Substitutions in a minibinder against YiaD

The target is the inner membrane lipoprotein YiaD from Cardiobacteriaceae.

Target sequence: MKTKYSSYLSLVVALILSGCTGMTQNQEAALGAAVGAVAGGVLGHQVNHKNGRYVGAVAGALAGAAIGNYMNRQQEQLQQQLQGTGVNVSRINESTLQLNIPGDVLFATNQYQIQPNFYSTLNTVAQTLNQYPQTIVHVYGYTDNTGNANYNLGLSERRANSAAQYLMSQGVNPQRIVVRGFGENYPRASNATAQGRQQNRRVEIFIKAIDQNNPNAAYQPMH

Starting binder sequence: DKYPDDEISLFYQRVKLIPKLGDFTKEQLLIYAKANARPEVYAYFEKKYGNLSLEDILKEMKKLA

The two are predicted to dock like this:
Amino acid sequence: MKTKYSSYLSLVVALILSGCTGMTQNQEAALGAAVGAVAGGVLGHQVNHKNGRYVGAVAGALAGAAIGNYMNRQQEQLQQQLQGTGVNVSRINESTLQLNIPGDVLFATNQYQIQPNFYSTLNTVAQTLNQYPQTIVHVYGYTDNTGNANYNLGLSERRANSAAQYLMSQGVNPQRIVVRGFGENYPRASNATAQGRQQNRRVEIFIKAIDQNNPNAAYQPMH
Amino acid sequence: DKYPDDEISLFYQRVKLIPKLGDFTKEQLLIYAKANARPEVYAYFEKKYGNLSLEDILKEMKKLA
């Protein structure tokens, strides 16, 4: 009798299903393609008061029809809580929010250590990301066009990494976080003026909803 | 050239913080790496690590730290 083959097939199916049900919230976002759409929608619908904030409300991915309202609530909360901080919150599309953080508020000149007076603002961002875990968080660093271009690539990468590591220290799952430095590429304003260069020195955070029908799409870069 | 290895080292420092990293598939790690790397750095990563098992990729990246 070939019970090993039957057991192997059962184990493969059980491992796939066990991976979906036994995985932490942190791993579900990155494993969304393996988990599939059903787990995200079903678990998110069945919120349980006794089990707290994570298990009942989180499944790793969102039903497509729910994305708009999910992102609306997240946008409203961020806009309200980040007023006066220097962080701009905007909506890119149905599934994507953008935070623009001026580099001069976040870092000293040529530094990538986060200035301590900005920690409370980043704590607020992390708290919202933890309340809305079905997103992939892209953290992008940029410079103006002054100085060496390769140096600027390195500085922007380290700056984006510093912001991302702080968010992770505040509980944001590393699987949700994508880090890129772009140096002086993709300016948002003219480098010909001091004001334009200041606008180009920035960190942008894109918060992209995980669609249960195409979970890996949230990892696609904005550039 | 050590430039791509520096970026891969920063990437590894984030990856090692992922809880239950052993539950990743190789495909999932490659998707994550592609998202976290410039195209030329990812091409270097894939050439260097793409034929390795997940476990061996993690071991090799750890050596860069």
């Amino acid at each position: 009798m070939k019970t090993k083959y039957s057991s192997y097939l059962s184990l493969v199916v059980a491992l796939i299903l066990s991976g979906c049900t036994g995985m932490t919230q942190n791993q579900e976002a990155a494993l969304g393609a393996a988990v599939g759409a059903v787990a995200g929608g079903v678990l998110g619908h069945q919120v349980n008061h006794k089990n707290g904030r994570y298990v009942g409300a989180v499944a790793g991915a969102l039903a497509g029809a729910a994305i708009g309202n999910y992102m609306n609530r997240q946008q409203e909360q961020l806009q309200q809580q980040l007023q006066g901080t220097g962080v701009n919150v905007s909506r890119i599309n149905e599934s994507t929010l953008q935070l623009n953080i001026p580099g001069d508020v976040l870092f000293a000149t040529n530094q990538y250590q986060i200035q301590p007076n900005f920690y409370s603002t980043l704590n607020t961002v992390a708290q919202t990301l933890n309340q809305y875990p079905q997103t992939i968080v892209h953290v992008y660093g940029y410079t103006d066009n002054t100085g060496n271009a390769n140096y600027n690539l390195g500085l922007s990468e380290r700056r984006a990494n510093s912001a991302a590591q702080y968010l992770m220290s505040q509980g944001v799952n590393p699987q949700r976080i994508v880090v890129r430095g772009f140096g002086e590429n993709y300016p948002r304003a003219s480098n010909a003026t001091a004001q334009g260069r200041q606008q180009n020195r920035r960190v942008e955070i894109f918060i992209k909803a995980i669609d249960q029908n195409n979970p890996n799409a949230a990892y696609q870069p904005m550039h | 050239d050590k430039y791509p290895d520096d970026e891969i080292s920063l990437f590894y420092q984030r990856v090692k913080l992922i809880p239950k990293l052993g539950d990743f598939t190789k495909e999932q790690l490659l998707i994550y790496a592609k998202a976290n790397a410039r195209p030329e750095v990812y091409a270097y990563f894939e050439k260097k690590y793409g034929n390795l098992s997940l476990e061996d990729i993690l071991k090799e990246m750890k050596k860069l730290a």

All structures and binding changes here are computed predictions, not measurements.

The first design makes the substitution I31E, and predicted affinity turns out lower than for the starting binder. I31, in the binder's second helix, only grazes the target's N216. Glutamate forms a salt bridge with target R53, but the binder shifts, and despite new contacts elsewhere its Y32 leaves target Y219 and its A35 leaves target V178. The charge pair may not repay that lost packing. The starting binder remains the running best.

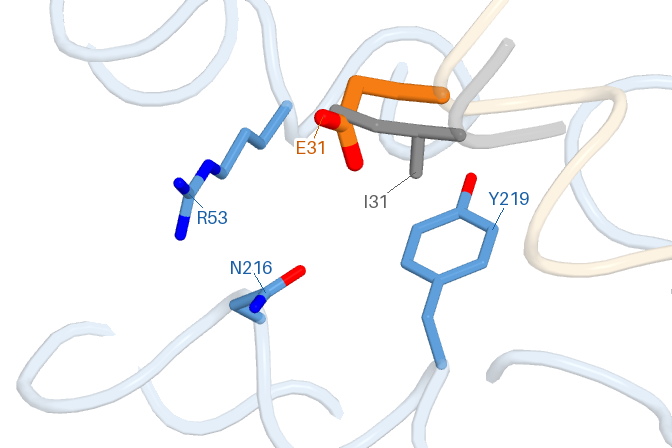
I31E near target R53, N216 and Y219, with the old side chain gray, the new one orange and target residues blue. Here and below, any dashes link polar atoms that lie close in one sampled model; the discussion ignores those that don't recur across predictions.

Against the running best, L17P/I18Y/I31T is predicted to be far worse. Beforehand, L17 in the binder's first helix rests against target M168 and P174, and the loop residue I18 against target P174 and Q175. The variant cannot be placed reliably, so its contacts are unknown. Proline could distort the helix, but its effect cannot be separated from those of the bulkier tyrosine and the threonine.

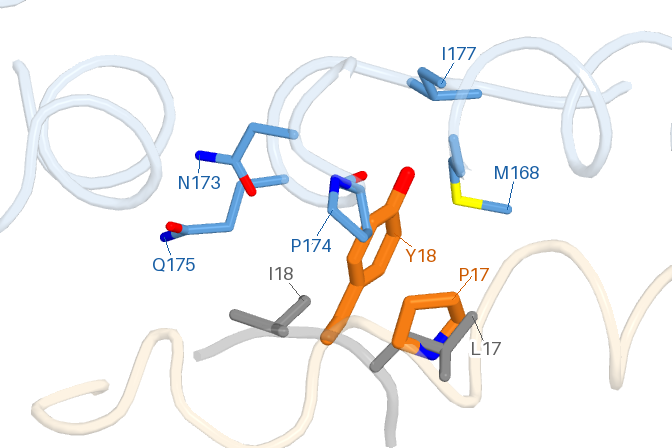
L17P and I18Y overlaid on the earlier pose, with target M168, P174 and Q175.

R38Q is predicted to disfavor complex formation. R38 lies in the loop after the binder's second helix and just brushes target R180. Glutamine removes a like-charge pairing and hydrogen bonds to both R180 and the backbone of target G181 as the pose shifts. That sounds helpful, so the contacts do not explain the loss.

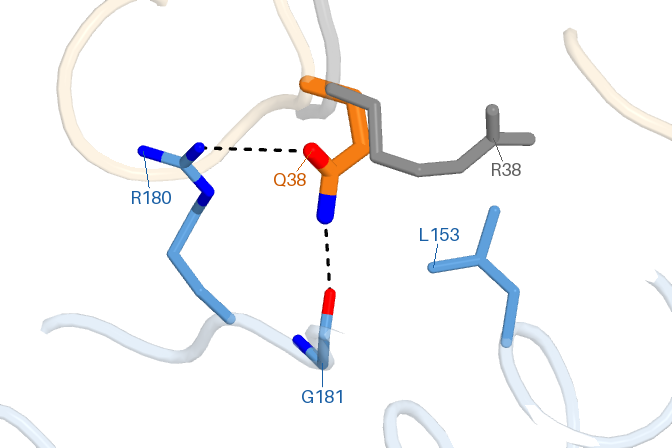
R38Q with target L153, R180 and G181.

Predicted affinity following I31F turns out much higher. Where isoleucine hardly reached target N216, phenylalanine lies against both N216 and Y219. The binder resettles, bringing its L10 onto target E157 and taking its I18 off target P174. A large, uncharged ring probably suits this patch because it can cover an amide and a tyrosine, which glutamate does not. This design becomes the running best.

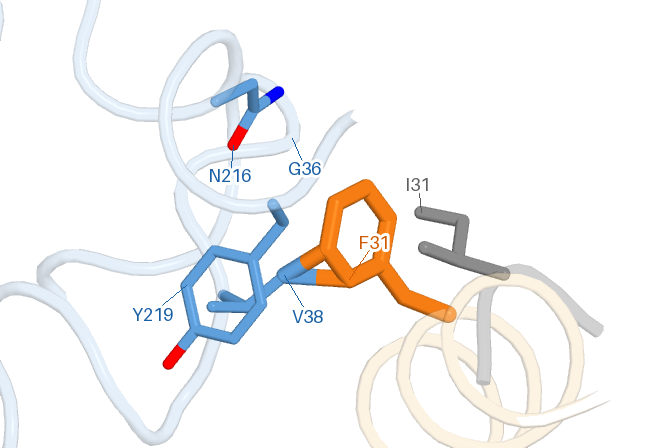
I31F with target G36, V38, N216 and Y219.

Compared with the new running best, D6E/R38M comes out about equivalent in predicted binding. D6, in the first helix, has no steady partner, whereas the longer glutamate reaches a salt bridge with target R158. Binder R38, which now leans on target L153, gives way to a methionine against target F182. The backbones of binder K34, A35 and A37 also gain hydrogen bonds to target R180. These additions bring no clear net benefit, and the pair is not kept.

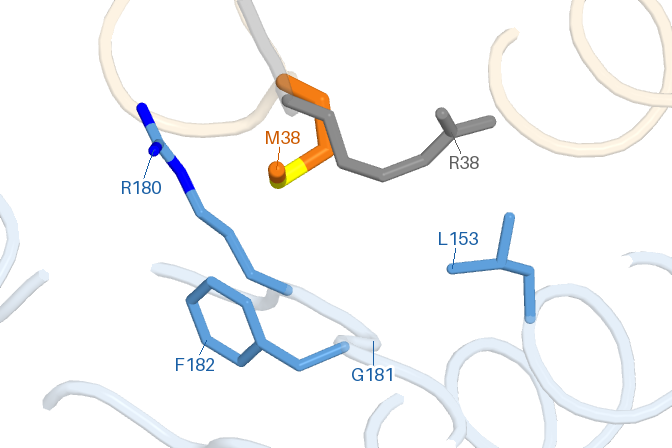
R38M with target L153, R180, G181 and F182.

L17I/F24E/R38P is expected to strongly disfavor complex formation. The original residues touch target P174, Q175 and L153, respectively, and the variant has no dependable binding pose. A beta-branched residue in a helix, a charge replacing a loop aromatic, and a proline restricting another loop are all plausible liabilities, but this design isolates none of them.

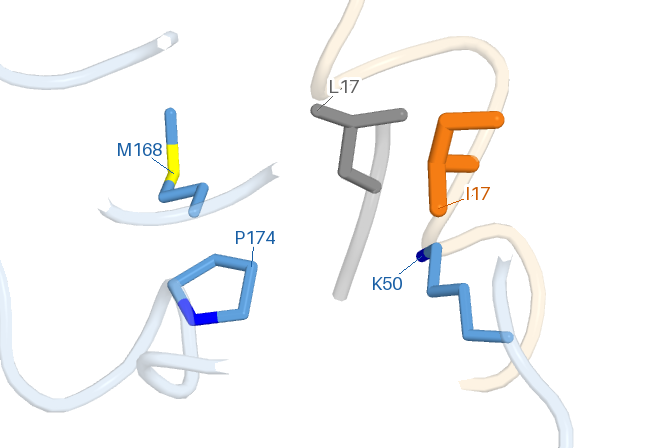
L17I overlaid on the earlier pose, with target K50, M168 and P174.

With R38M alone, computed affinity is much lower. The arginine that lay against target L153 is gone, and no convincing arrangement of the complex emerges. Since the same methionine is tolerated alongside D6E, its effect appears to depend on the rest of the binder. Perhaps the salt bridge from the first helix supplies support that is missing here.

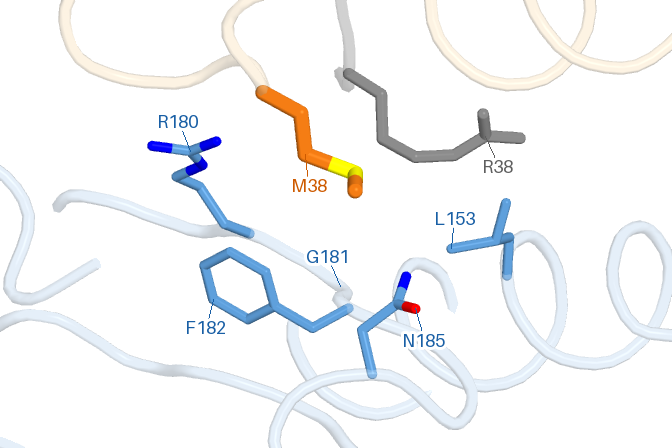
R38M with target L153, R180, F182 and N185.

Relative to the running best, P19A/K20G gives a far worse prediction. Both sit in the loop after the first helix. P19 has no lasting target contact, K20 only skims target H45, and neither replacement engages the target. The shifted binder even gains contacts, from I18 to target P174 and from L21 to target Q175. The interface offers no explanation, though losing proline and adding glycine could make the loop too flexible.

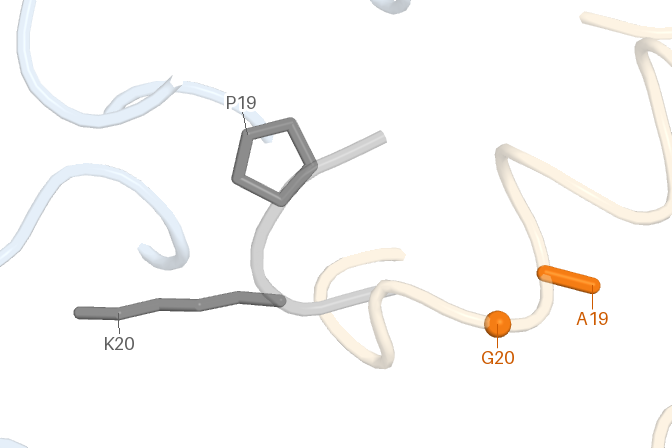
P19A/K20G, with the old binder overlaid on the new pose and no target residue close enough to draw.

R38Y is predicted to work heavily against complex formation. Tyrosine might seem a reasonable partner for target L153, but the variant finds no reliable pose. A rigid ring may be a poor substitute for arginine's long, flexible, charged side chain. Flexibility cannot be the whole story, since glutamine and methionine also lose ground as single substitutions.

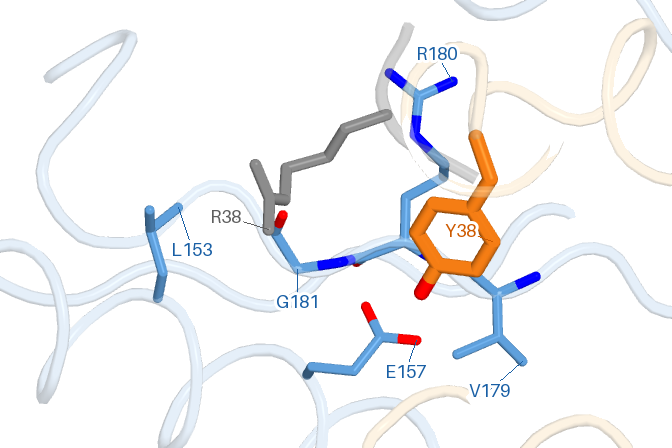
R38Y overlaid on the earlier pose, with target L153, E157 and R180.

Modelled affinity following V41T is essentially unchanged. This position in the binder's third helix makes no consistent target contact as either valine or the similarly shaped, more polar threonine. The pose adjusts to give the backbone of binder A37 a hydrogen bond with target R180, without evident benefit. The running best still carries only I31F.

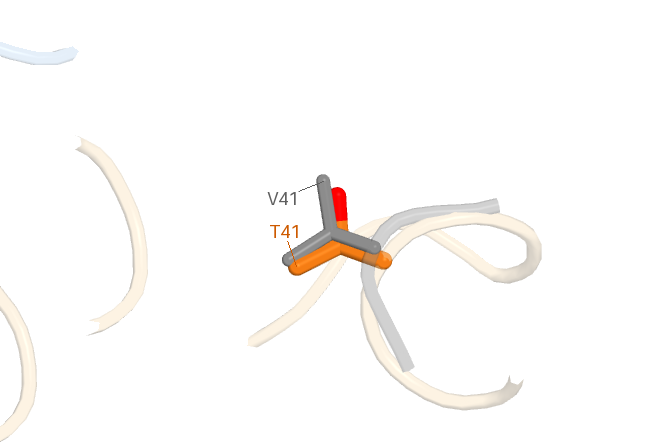
V41T, with no target residue close enough to draw.

Set against the running best, N36M is far worse in predicted binding. N36, in the second helix, sits against target V178 and hydrogen bonds to the backbone of V179, both in a strand. Methionine lacks the amide that suits an exposed strand backbone, and the variant cannot be positioned with confidence. This suggests that the asparagine helps hold the binder in register.

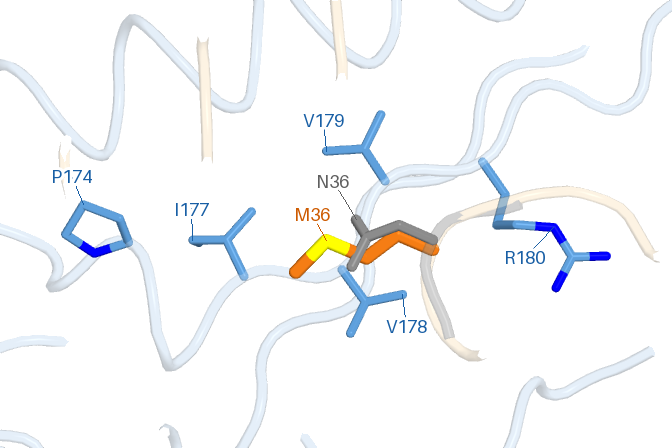
N36M overlaid on the earlier pose, with target V178, V179 and R180.

F31D strongly disfavors complex formation in the prediction. The ring's contacts with target N216 and Y219 disappear, and aspartate lies against target R53 and V55 instead. Binder Y32 also loses target Y219, although binder L17 and I18 gain some packing. Both acidic residues tried at position 31 thus end up beside R53 at the expense of Y219, supporting the idea that covering this tyrosine matters.

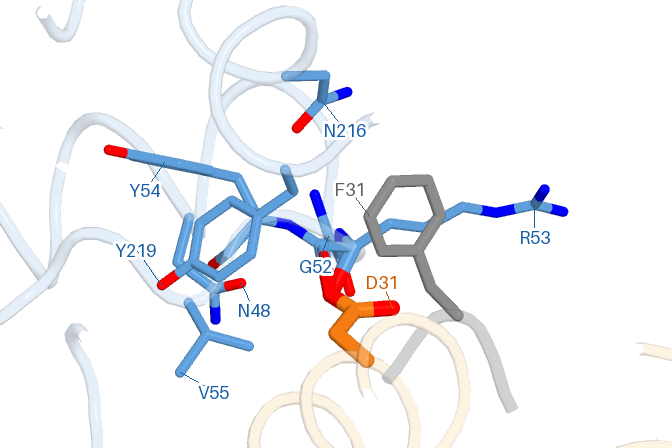
F31D with target R53, V55, N216 and Y219.

Predicted affinity after E7S/P19V turns out much lower. E7, in the first helix, presses against the like-charged target E157, while serine scarcely reaches it. Position 19 stays out of contact. In the shifted pose, binder D6 gains a salt bridge with target R158, but binder R14 loses target M168. Easing repulsion ought to help, so suspicion falls on the loss of P19, shared with P19A/K20G, although neither design tests that alone.

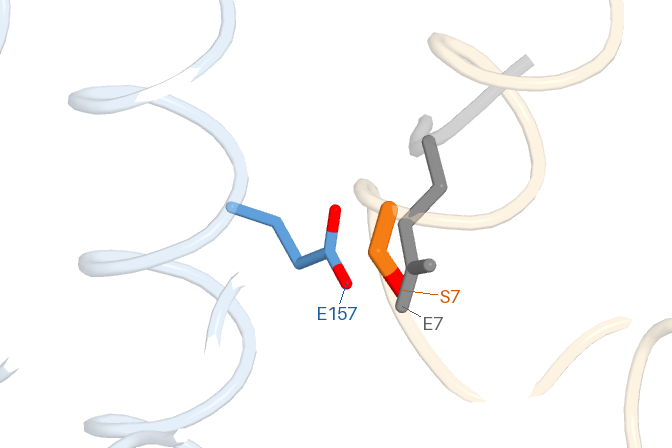
E7S with target E157.

Against the running best, Y3R/R38M is predicted to bind better. Y3, early in the first helix, makes only glancing contact with target N150, whereas arginine hydrogen bonds to it and lies along target L153. Position 38 trades L153 for target F182, and the backbones of binder K34, A35 and A37 again bond to target R180. Given how poorly R38M fares alone, R3 plausibly compensates by taking over L153. Both substitutions join I31F in the running best.

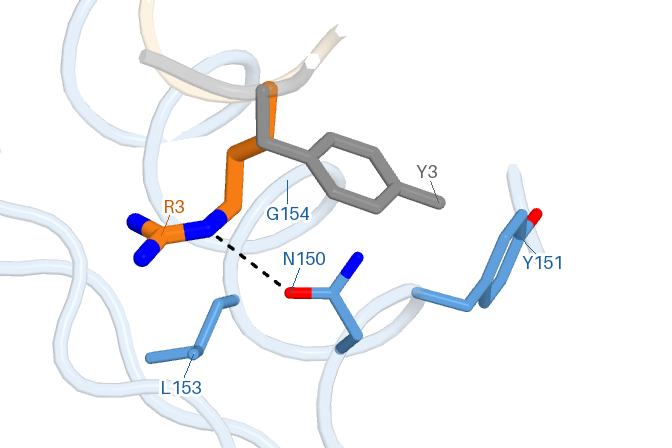
Y3R with target N150, Y151, L153 and G154.

E7S/A37L/E40D is expected to favor complex formation. This time serine hydrogen bonds to target E157, replacing a repulsion with an attraction. L37, in the loop, keeps alanine's backbone bond to target R180, and position 40 in the third helix remains without a steady partner. Binder L17 gains target M168 and binder Q28 engages target V55, while binder Y32 gives up its bonds to the backbones of target P174 and I177. Serine offers the most direct explanation, but the credit cannot be divided. All three are carried forward.

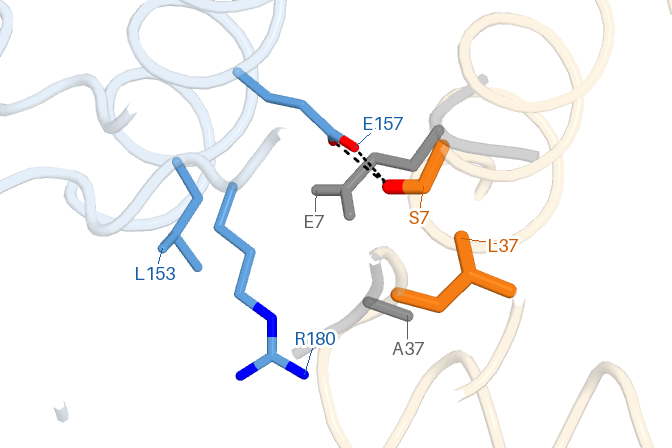
E7S and A37L with target L153, E157 and R180.

Computed affinity following I18T/Y32R/K34M falls sharply. In the running best, I18 touches target Q175, Y32 nestles among target G56, Q175 and Y219 with a hydrogen bond to Q175, and the K34 backbone bonds to target R180. No trustworthy pose remains afterward. Replacing the second helix's well-packed tyrosine with a charge is a likely cause, though the other substitutions may contribute.

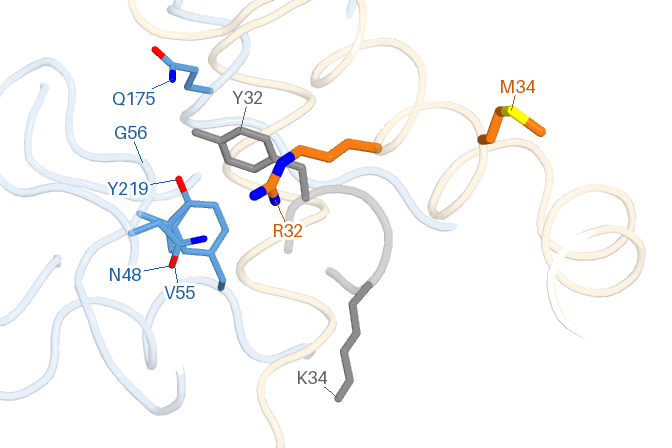
Y32R and K34M overlaid on the earlier pose, with target G56, Q175 and Y219.

Next to the running best, E27K/Q28D is predicted to be about equivalent. Both positions are in the second helix, and 27 has no stable target contact with either charge. Q28 rests on target V55 and bonds to its backbone, whereas aspartate only brushes target R53 and Y54. Binder Y32 swaps its bond to target Q175 for the earlier backbone bonds, and binder L17 leaves target P174. The changes may offset one another, and the pair is not kept.

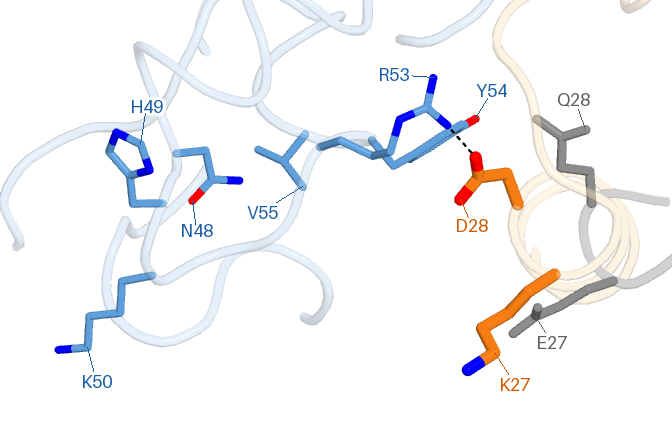
E27K/Q28D with target R53, Y54 and V55.

E27D/Q28M likely leaves complex formation about the same, going by the prediction. Position 27 again has no partner, and methionine makes only light contact with target G40 and V55. Binder Y32 once more switches its hydrogen bonding from target Q175 to the backbones of P174 and I177. The bond from Q28 therefore looks dispensable, and the running best stands.

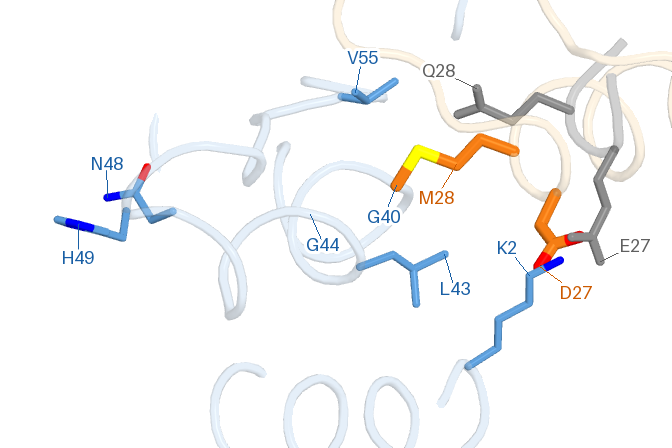
E27D/Q28M with target G40, L43 and V55.

The best design overall carries Y3R/E7S/I31F/A37L/R38M/E40D. It is predicted to bind far better than the starting binder, with a confidently modelled interface.

Final binder sequence: DKRPDDSISLFYQRVKLIPKLGDFTKEQLLFYAKANLMPDVYAYFEKKYGNLSLEDILKEMKKLA

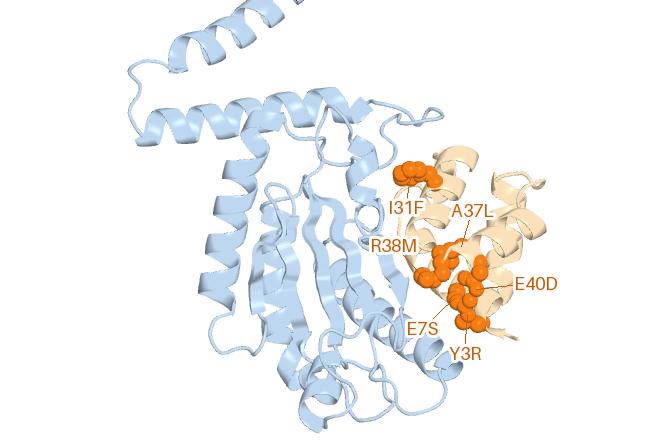
The final complex, with the target pale blue, the binder pale orange and side chains that differ from the start as orange spheres.

The predictions favor a binder that covers the target's N216 and Y219 with an aromatic side chain. Phenylalanine at binder position 31 is the clearest single gain, and its neighbor Y32 spans target Q175 and Y219. Along the target strand from V178 to R180, the preference is for hydrogen bonding, with an asparagine at binder position 36 meeting the target backbone and the nearby binder backbone meeting R180.

On the binder's first helix, the favored design has nonpolar L17 against target M168 and P174, L10 along the target helix bearing E157 and N161, and R14 bonding to N161 while lying across M168 and V179. A small, neutral hydrogen-bonding residue at position 7 appears to suit target E157, though that is seen only in combination. Target L153 seems to want a long side chain such as arginine, from binder position 38 or 3. Methionine at 38 reaches target F182, but improves the prediction only together with R3.

The predictions argue against acidic residues at binder position 31, methionine at 36, and replacing R38 without a supporting change. Less certainly, they warn against disturbing the binder's L17, I18, P19 or Y32. Binder positions 27, 28 and 41 tolerate the substitutions tried. An added salt bridge or hydrogen bond is not enough by itself, since several designs gain one and are still predicted to bind less well.